# Mutating a minibinder against an Actinomycetaceae thioesterase domain-containing protein

The target is a thioesterase domain-containing protein from Actinomycetaceae.

Target sequence: MHNFDKQTLMARTEMEVIELSADHCVMRMPVDGNRQTAGVLHGGASAALAETAGSLASREQARTFGKEFVAVGVELSIQHIRPAHDGYVTATATAMHLGSTRCVHRVDITDEDGRLVSTALISNQIIKK

Starting binder sequence: DAEERREQALELAIAAHEAFDELREEADKDGDVLERSGPRLRFYPDGSVEVEGRAVIRRRPSS

Predicted structure:
Amino acid sequence: MHNFDKQTLMARTEMEVIELSADHCVMRMPVDGNRQTAGVLHGGASAALAETAGSLASREQARTFGKEFVAVGVELSIQHIRPAHDGYVTATATAMHLGSTRCVHRVDITDEDGRLVSTALISNQIIKK
Amino acid sequence: DAEERREQALELAIAAHEAFDELREEADKDGDVLERSGPRLRFYPDGSVEVEGRAVIRRRPSS
Repeated sequence: MHNFDKQTLMARTEMEVIELSADHCVMRMPVDGNRQTAGVLHGGASAALAETAGSLASREQARTFGKEFVAVGVELSIQHIRPAHDGYVTATATAMHLGSTRCVHRVDITDEDGRLVSTALISNQIIKK
Repeated sequence: DAEERREQALELAIAAHEAFDELREEADKDGDVLERSGPRLRFYPDGSVEVEGRAVIRRRPSS
């Protein structure tokens, strides 16, 4: 969701939610403000974006079991393929598995030309609050 | 103005989730089954929010 609390990492990195469902989550994030010292997008910012996209999608799945269920991140594996220099990157999370206790999403991060910047696999555990 | 539209989009997203929660609670009271897909949300630059989904409450014999 675009309206993240100002205290959150998502707000500080200027992440925006474009589409949100359990099986599909699209987010974008600007390169500017998230650069590493060499001037390209920080790989850690990409990782945070991938984590968030998978987490938000997993929370949608958790919600289908009741308001008392939440998603907790378990594992993120990410490969950084290509630098992003300017503009926005887009993260597209697609469900590989939507279970009652576990979700697995693939998250691909692309630049404005559609080139792959990073690819990730993230798992979340669904737990009762 | 743009910030207000973003806040309204958040409220719409919350309302969509609450509607599905209420349908789940309704089905649970009677031992019925809620079949659902979504909600699926799309947020537009102008602050519009598209909400898509399907919900069917199916009557079941009590278990």

Every structure and every effect on binding described here is a computed prediction, not a measurement.

## 1. Mutant R24M

R24M, in the binder's helix, is predicted to diminish binding sharply. Arg24 hydrogen-bonds to the backbone of target Thr64 and rests against Phe65, whereas the methionine mutant cannot be placed reliably on the target. Methionine's side chain donates no hydrogen bond, which may explain the loss.

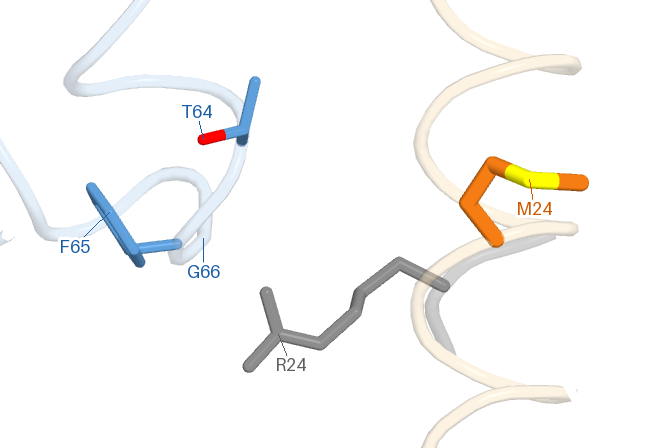
R24M near target Thr64, Phe65 and Gly66, with the old side chain in gray, the new one in orange and target residues in blue. These views use one predicted model apiece and draw its polar contacts as dashes; the text follows the consensus of the predictions, so the two can differ.

## 2. Mutant R5Q

Predicted binding hardly moves with R5Q, near the start of the helix. In this pose neither arginine nor glutamine makes lasting contact with the target.

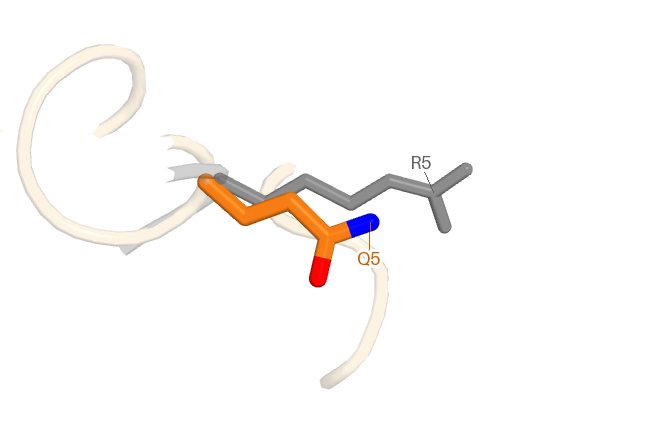
R5Q, with no target residue close enough to be drawn.

## 3. Mutant R24E

A steep drop in binding is predicted for R24E. The arginine's contacts with target Thr64 and Phe65 again give way to an uncertain pose. Glutamate, like methionine, has no side-chain donor for a backbone carbonyl, and it also reverses the charge.

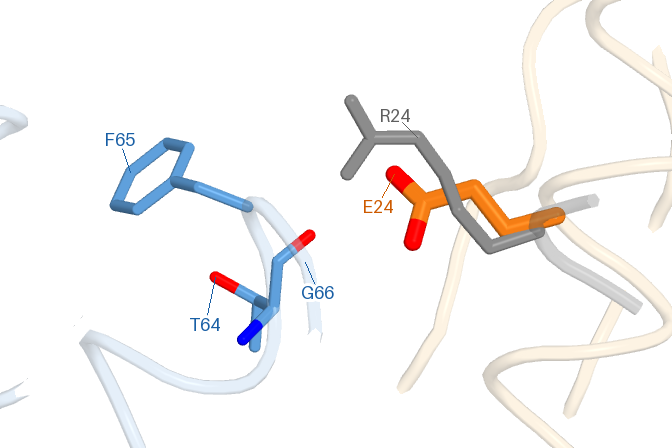
R24E laid onto the earlier design's pose, near target Thr64, Phe65 and Gly66.

## 4. Mutant L10A

The helix mutation L10A is predicted to boost binding. Leu10 lies against target Asn3, which alanine only grazes, and a salt bridge appears between binder Glu25 and target Lys67. Removing a bulky hydrophobic group from beside a polar residue may let the helix settle better. L10A is carried forward.

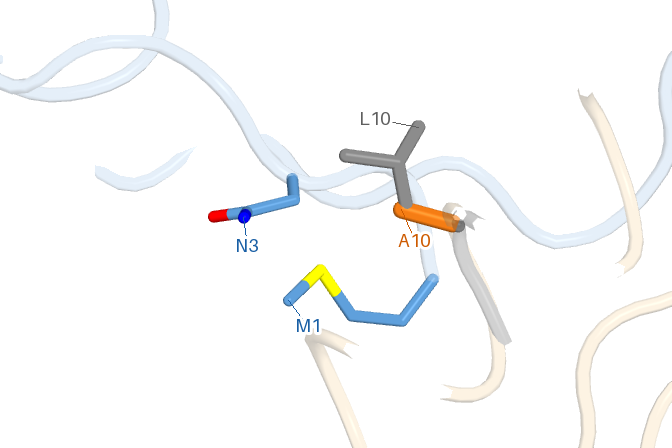
L10A beside target Met1 and Asn3.

## 5. Mutant L41I

L41I, in the binder's second strand, leaves predicted binding about the same. Isoleucine loses leucine's packing against target Leu20 but keeps the backbone hydrogen bond to it, suggesting that the strand pairing matters more than the exact side-chain shape. Leu41 stays.

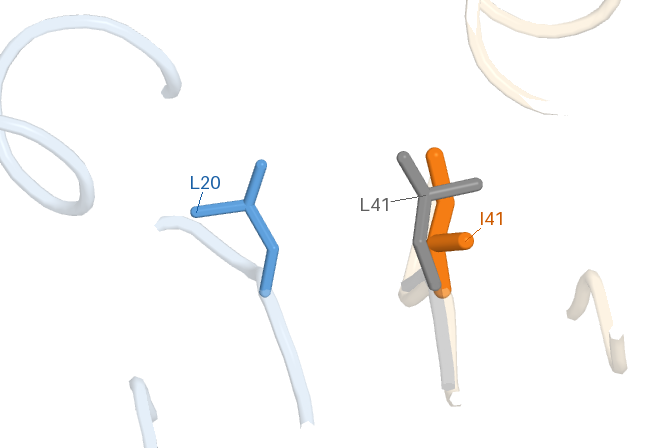
L41I next to target Leu20.

## 6. Mutant A10N

With A10N, the modelled binding matches that of the best design so far. Where alanine scarcely reaches target Asn3, asparagine packs against His2 and Asn3 and hydrogen-bonds to the Asn3 backbone. Binder Arg42 also gains packing with target Glu19. These additions bring no net gain, so Ala10 remains, though a small polar residue seems to serve equally well.

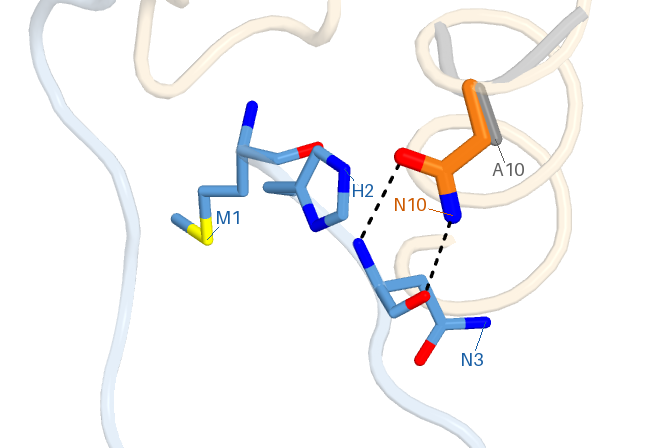
A10N beside target Met1, His2 and Asn3.

## 7. Mutant H17R

Placing H17R in the middle of the helix is predicted to diminish binding. His17 hydrogen-bonds to target Glu60 and packs against both it and Arg63. Arginine keeps the packing and forms a salt bridge with Glu60, but a positive charge so near target Arg63 may cost more than the bridge returns.

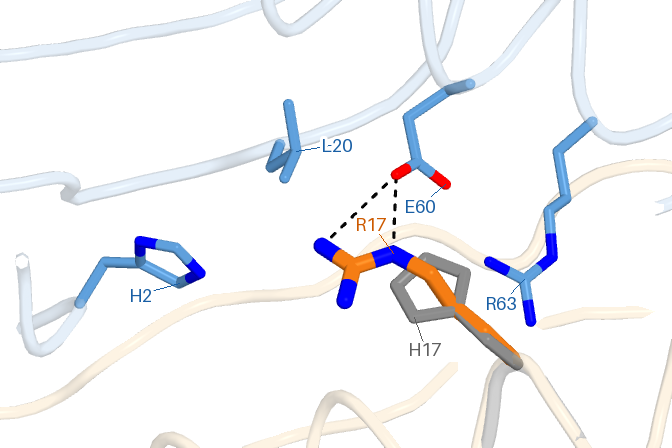
H17R among target His2, Leu20, Glu60 and Arg63.

## 8. Mutant A13S

A13S is predicted to boost binding greatly. Ala13, in the helix, has no stable contact with the target, while serine hydrogen-bonds to target Glu60. A hydroxyl suits this carboxylate, supplying a donor with little added bulk.

The binder also shifts. Its Ala2 and Arg5 now lie against target Glu16, although its Glu3 comes near the like-charged Asp5. Further along, binder His17 stops packing on Glu60, Asp21 stops packing on Lys67, and Arg24 loses a hydrogen bond to the Phe65 backbone. The gain may therefore reflect the new pose as well as the new bond. A13S joins L10A in the best design so far.

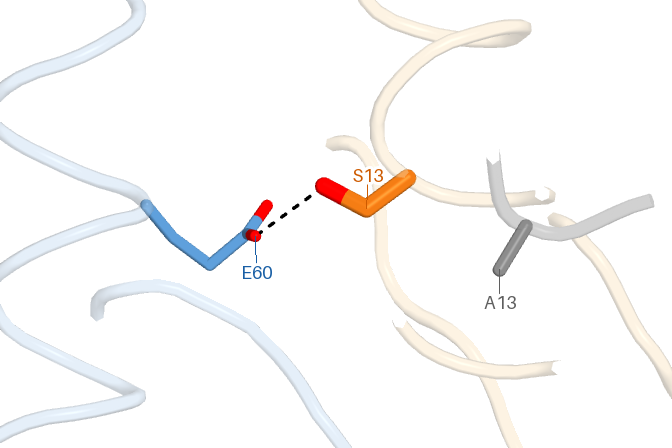
A13S next to target Glu60.

## 9. Mutant R6N

The models predict that R6N, early in the helix, boosts binding. Arg6 forms a salt bridge with target Asp5, packs against Met10 and Ala11, and hydrogen-bonds to the Met15 backbone. Asparagine gives up Asp5 and Ala11, keeps the Met10 and Met15 contacts, and adds a hydrogen bond to the Val17 backbone.

Binder Arg5 now bonds to that backbone too, while Arg40 and Phe43 lose packing with target Glu19 and Ile18, respectively. A short amide, able to both donate and accept hydrogen bonds, seems well matched to this exposed stretch of main chain. R6N is kept.

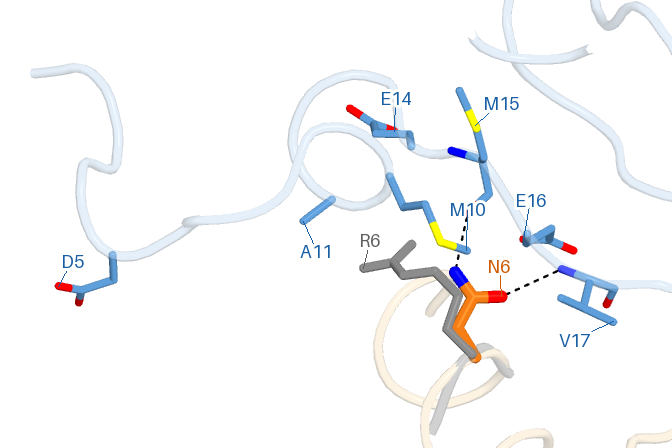
R6N near target Asp5, Met10, Ala11, Met15 and Val17.

## 10. Mutant E3R

No real change in binding is predicted for E3R, at the start of the helix. Glu3 has no persistent partner, whereas arginine packs against target Asp5 and Lys6. Its salt bridge with Asp5 may be offset by repulsion from Lys6, and Glu3 is retained.

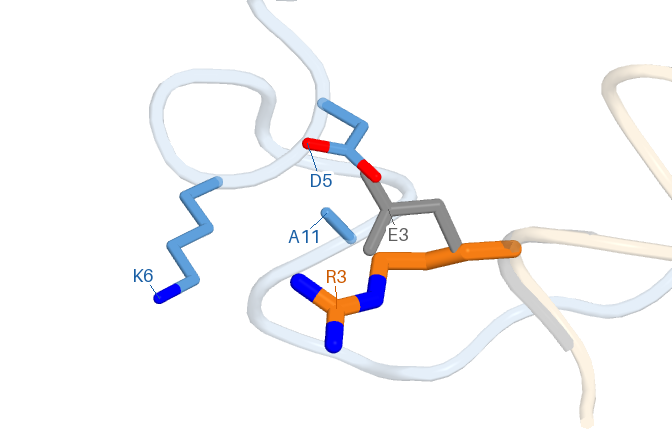
E3R near target Asp5, Lys6 and Ala11.

## 11. Mutant R5F

R5F is predicted to diminish binding severely. In the best design so far, Arg5 packs against target Glu16, forms a salt bridge with it and hydrogen-bonds to the Val17 backbone. Phenylalanine holds no contact, the binder moves, and its Asn6 loses target Met10, Met15 and Val17. Position 5, which tolerated glutamine in the earlier pose, now appears to help anchor the helix.

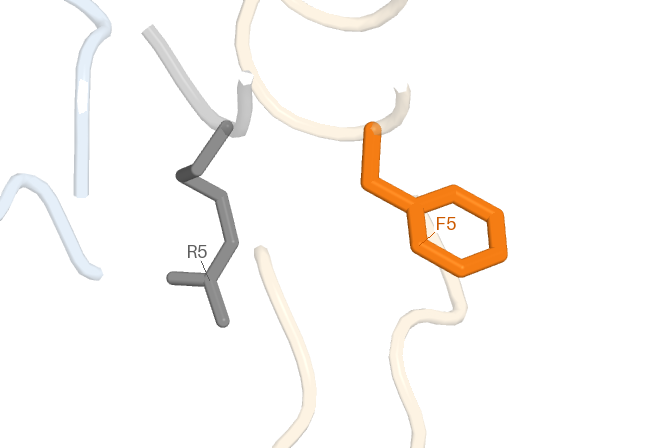
R5F, with the old binder laid onto the new pose and no target residue close enough to be drawn.

## 12. Mutant N6D

Predicted binding falls heavily with N6D. Asn6 packs on target Met10 and bonds to the backbone of Met15 and Val17, but aspartate instead lies against Asn3 in a shifted pose. Binder Arg5 also loses its salt bridge and backbone bond. Although similar in shape to asparagine, aspartate lacks the amide donor and brings a negative charge toward target Glu14 and Glu16, and either difference could be responsible.

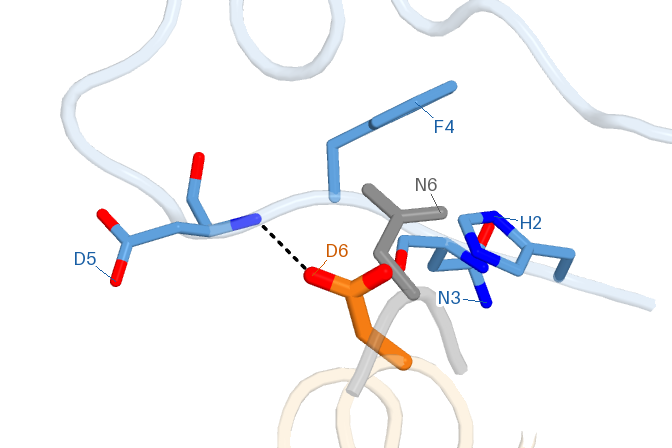
N6D, with the old binder laid onto the new pose, near target His2, Asn3, Phe4 and Asp5.

## 13. Mutant N6S

N6S is likewise expected to diminish binding by a wide margin. Serine maintains none of asparagine's contacts, and binder Arg5 loses its bond to the target's Val17 backbone. The hydroxyl is probably too short to span the sites that the amide reaches.

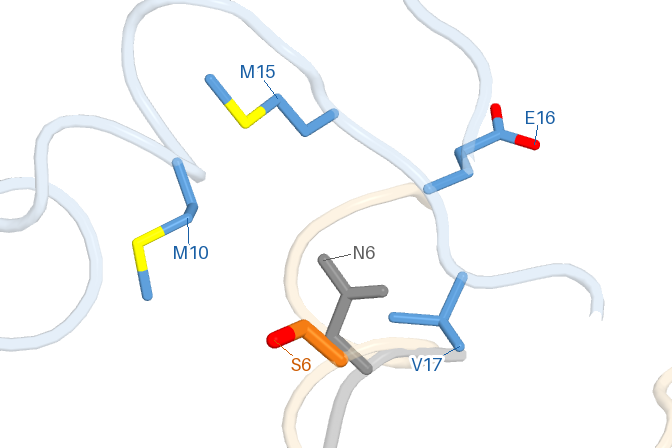
N6S near target Met10, Met15, Glu16 and Val17.

## 14. Mutant N6T

For N6T the prediction is diminished binding, though the loss is less severe. Threonine keeps the packing against target Met10 but not the backbone bonds to Met15 and Val17. Its extra methyl group may explain why it fares better than serine while still falling short of asparagine.

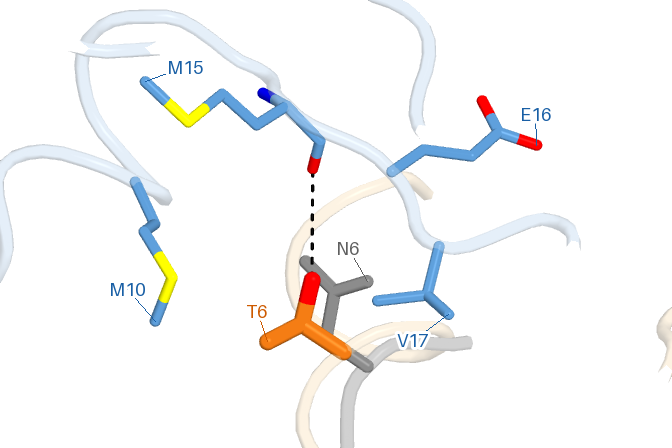
N6T near target Met10, Met15, Glu16 and Val17.

## 15. Mutant R5Y

Binding is predicted to diminish strongly with R5Y. Tyrosine packs against target Glu16 and Val17 and preserves the hydrogen bond to the Val17 backbone. However, arginine's salt bridge with Glu16 is gone, and binder Asn6 no longer packs on Met10. Packing and a hydrogen bond seem unable to replace the charge pair in this pose.

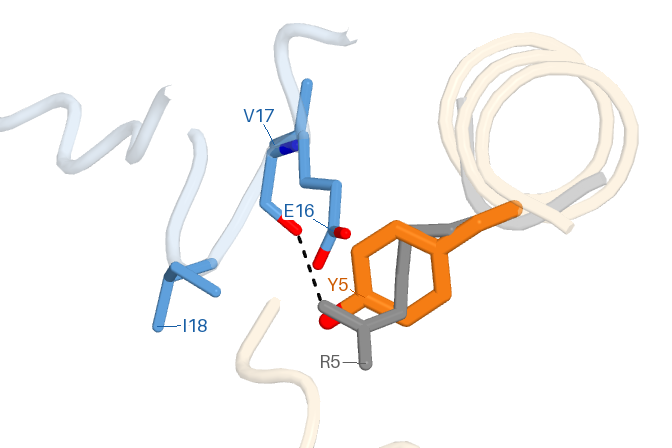
R5Y beside target Glu16, Val17 and Ile18.

## 16. Mutant R42Q

R42Q, in the second strand, is predicted to be roughly neutral. Arg42 packs against target Glu19 and forms a salt bridge with it, while glutamine only brushes Ile18 and Glu19. Binder Arg40 trades its bridge with target Asp23 for packing on Glu19, and binder Glu3 pairs with target Lys6. The Glu19 bridge thus looks dispensable or readily compensated, and Arg42 stays.

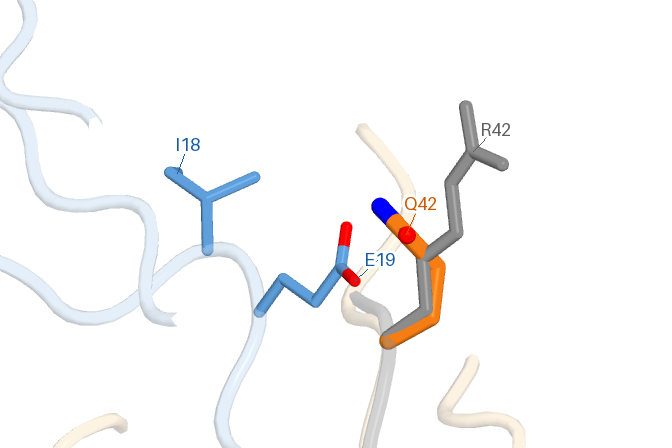
R42Q beside target Ile18 and Glu19.

## 17. Mutant R5I

A large loss of binding is computed for R5I. Arginine's links to target Glu16 and Val17 disappear as the binder moves, and isoleucine lands against Leu20 and Leu56. Binder Glu4 gains salt bridges with target Arg59 and Arg63, but Asn6 loses its partners. As with the aromatic replacements, removing the charge that pairs with Glu16 is a likely cause.

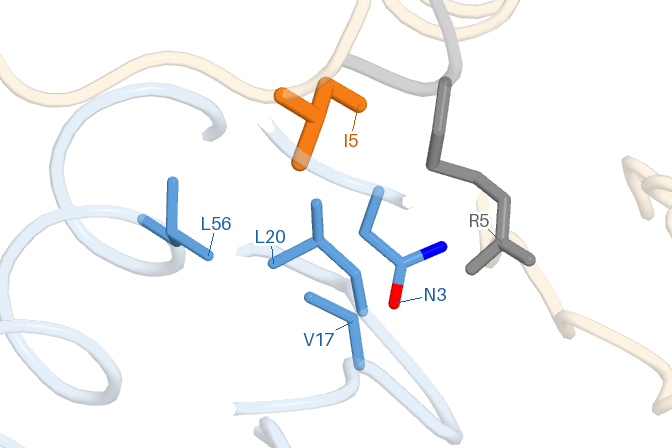
R5I, with the old binder laid onto the new pose, near target Asn3, Val17, Leu20 and Leu56.

## 18. Mutant P39V

P39V, in the loop before the second strand, is predicted to diminish binding drastically. Pro39 only skims target Leu20, Ser21 and Glu60, yet the valine mutant has no dependable pose. Such light contacts do not explain the result; proline's rigid ring may help position the strand.

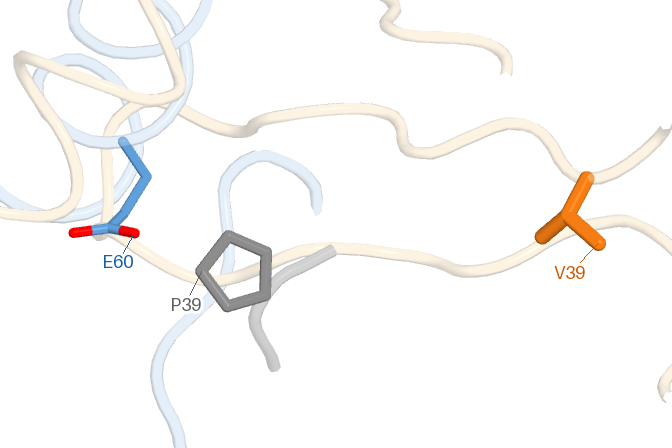
P39V laid onto the earlier design's pose, near target Glu60.

## 19. Mutant E18D

Shortening a helix side chain with E18D makes little difference to predicted binding. Glu18 is only marginally in contact with target Arg63, while aspartate forms salt bridges with Arg63 and Lys67. The contacts do not show why this brings no gain, though water often weakens exposed charge pairs. Glu18 is retained.

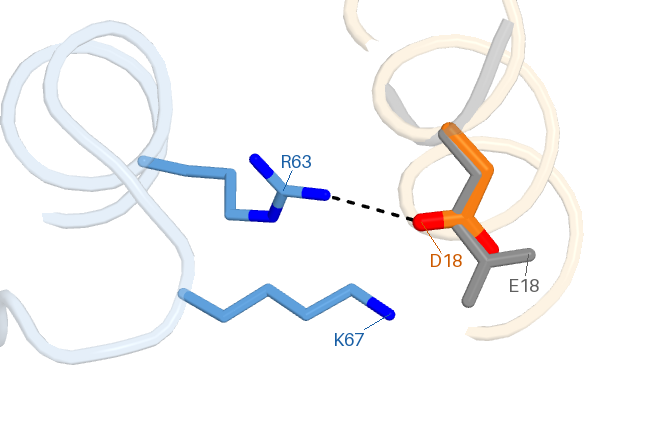
E18D near target Arg63 and Lys67.

## The final design and what the target favors

The best design overall is R6N/L10A/A13S. It is predicted to bind far better than the starting design, with a confidently modelled interface.

Final binder sequence: DAEERNEQAAELSIAAHEAFDELREEADKDGDVLERSGPRLRFYPDGSVEVEGRAVIRRRPSS

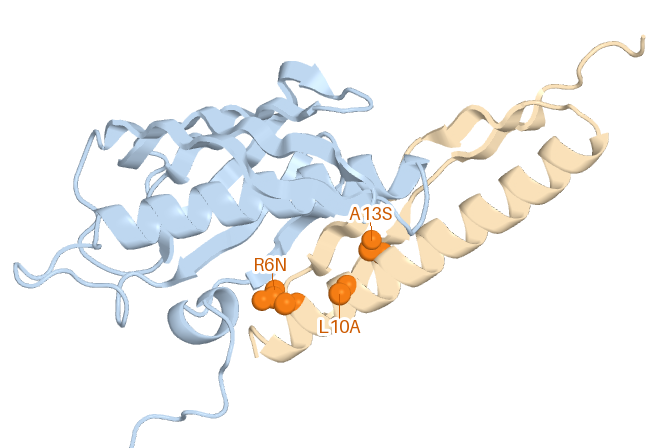
The whole final complex, with the target in pale blue, the binder in pale orange and the side chains of R6N/L10A/A13S as orange spheres.

The predictions favor a binder that engages the target's strand from Glu16 to Ser21. Binder Leu41 and Phe43 pair with the backbone of target Leu20 and Ile18, with isoleucine tolerated at position 41 and glutamine at 42. From the helix, binder Arg5 supplies a long, positive side chain for target Glu16, and Asn6 offers a neutral amide to the backbone of Met15 and Val17. In this pose, aromatic or aliphatic replacements at position 5 are disfavored, as are an acid or a short hydroxyl at position 6.

At target Glu60, the predictions favor the neutral hydrogen-bond donors of binder Ser13 and His17, with Asp21 pairing with nearby target Arg63. Arginine at position 17 is best avoided. Position 10 does better with alanine or asparagine than with leucine, and Pro39 is worth preserving. So is Arg24, although it was tested only in the earlier pose and has no steady contact in the final one. New salt bridges from positions 3, 17 and 18 bring no predicted gain; the improvements come instead from relieving bulk and placing compact hydrogen-bonding groups where the target has a partner for them.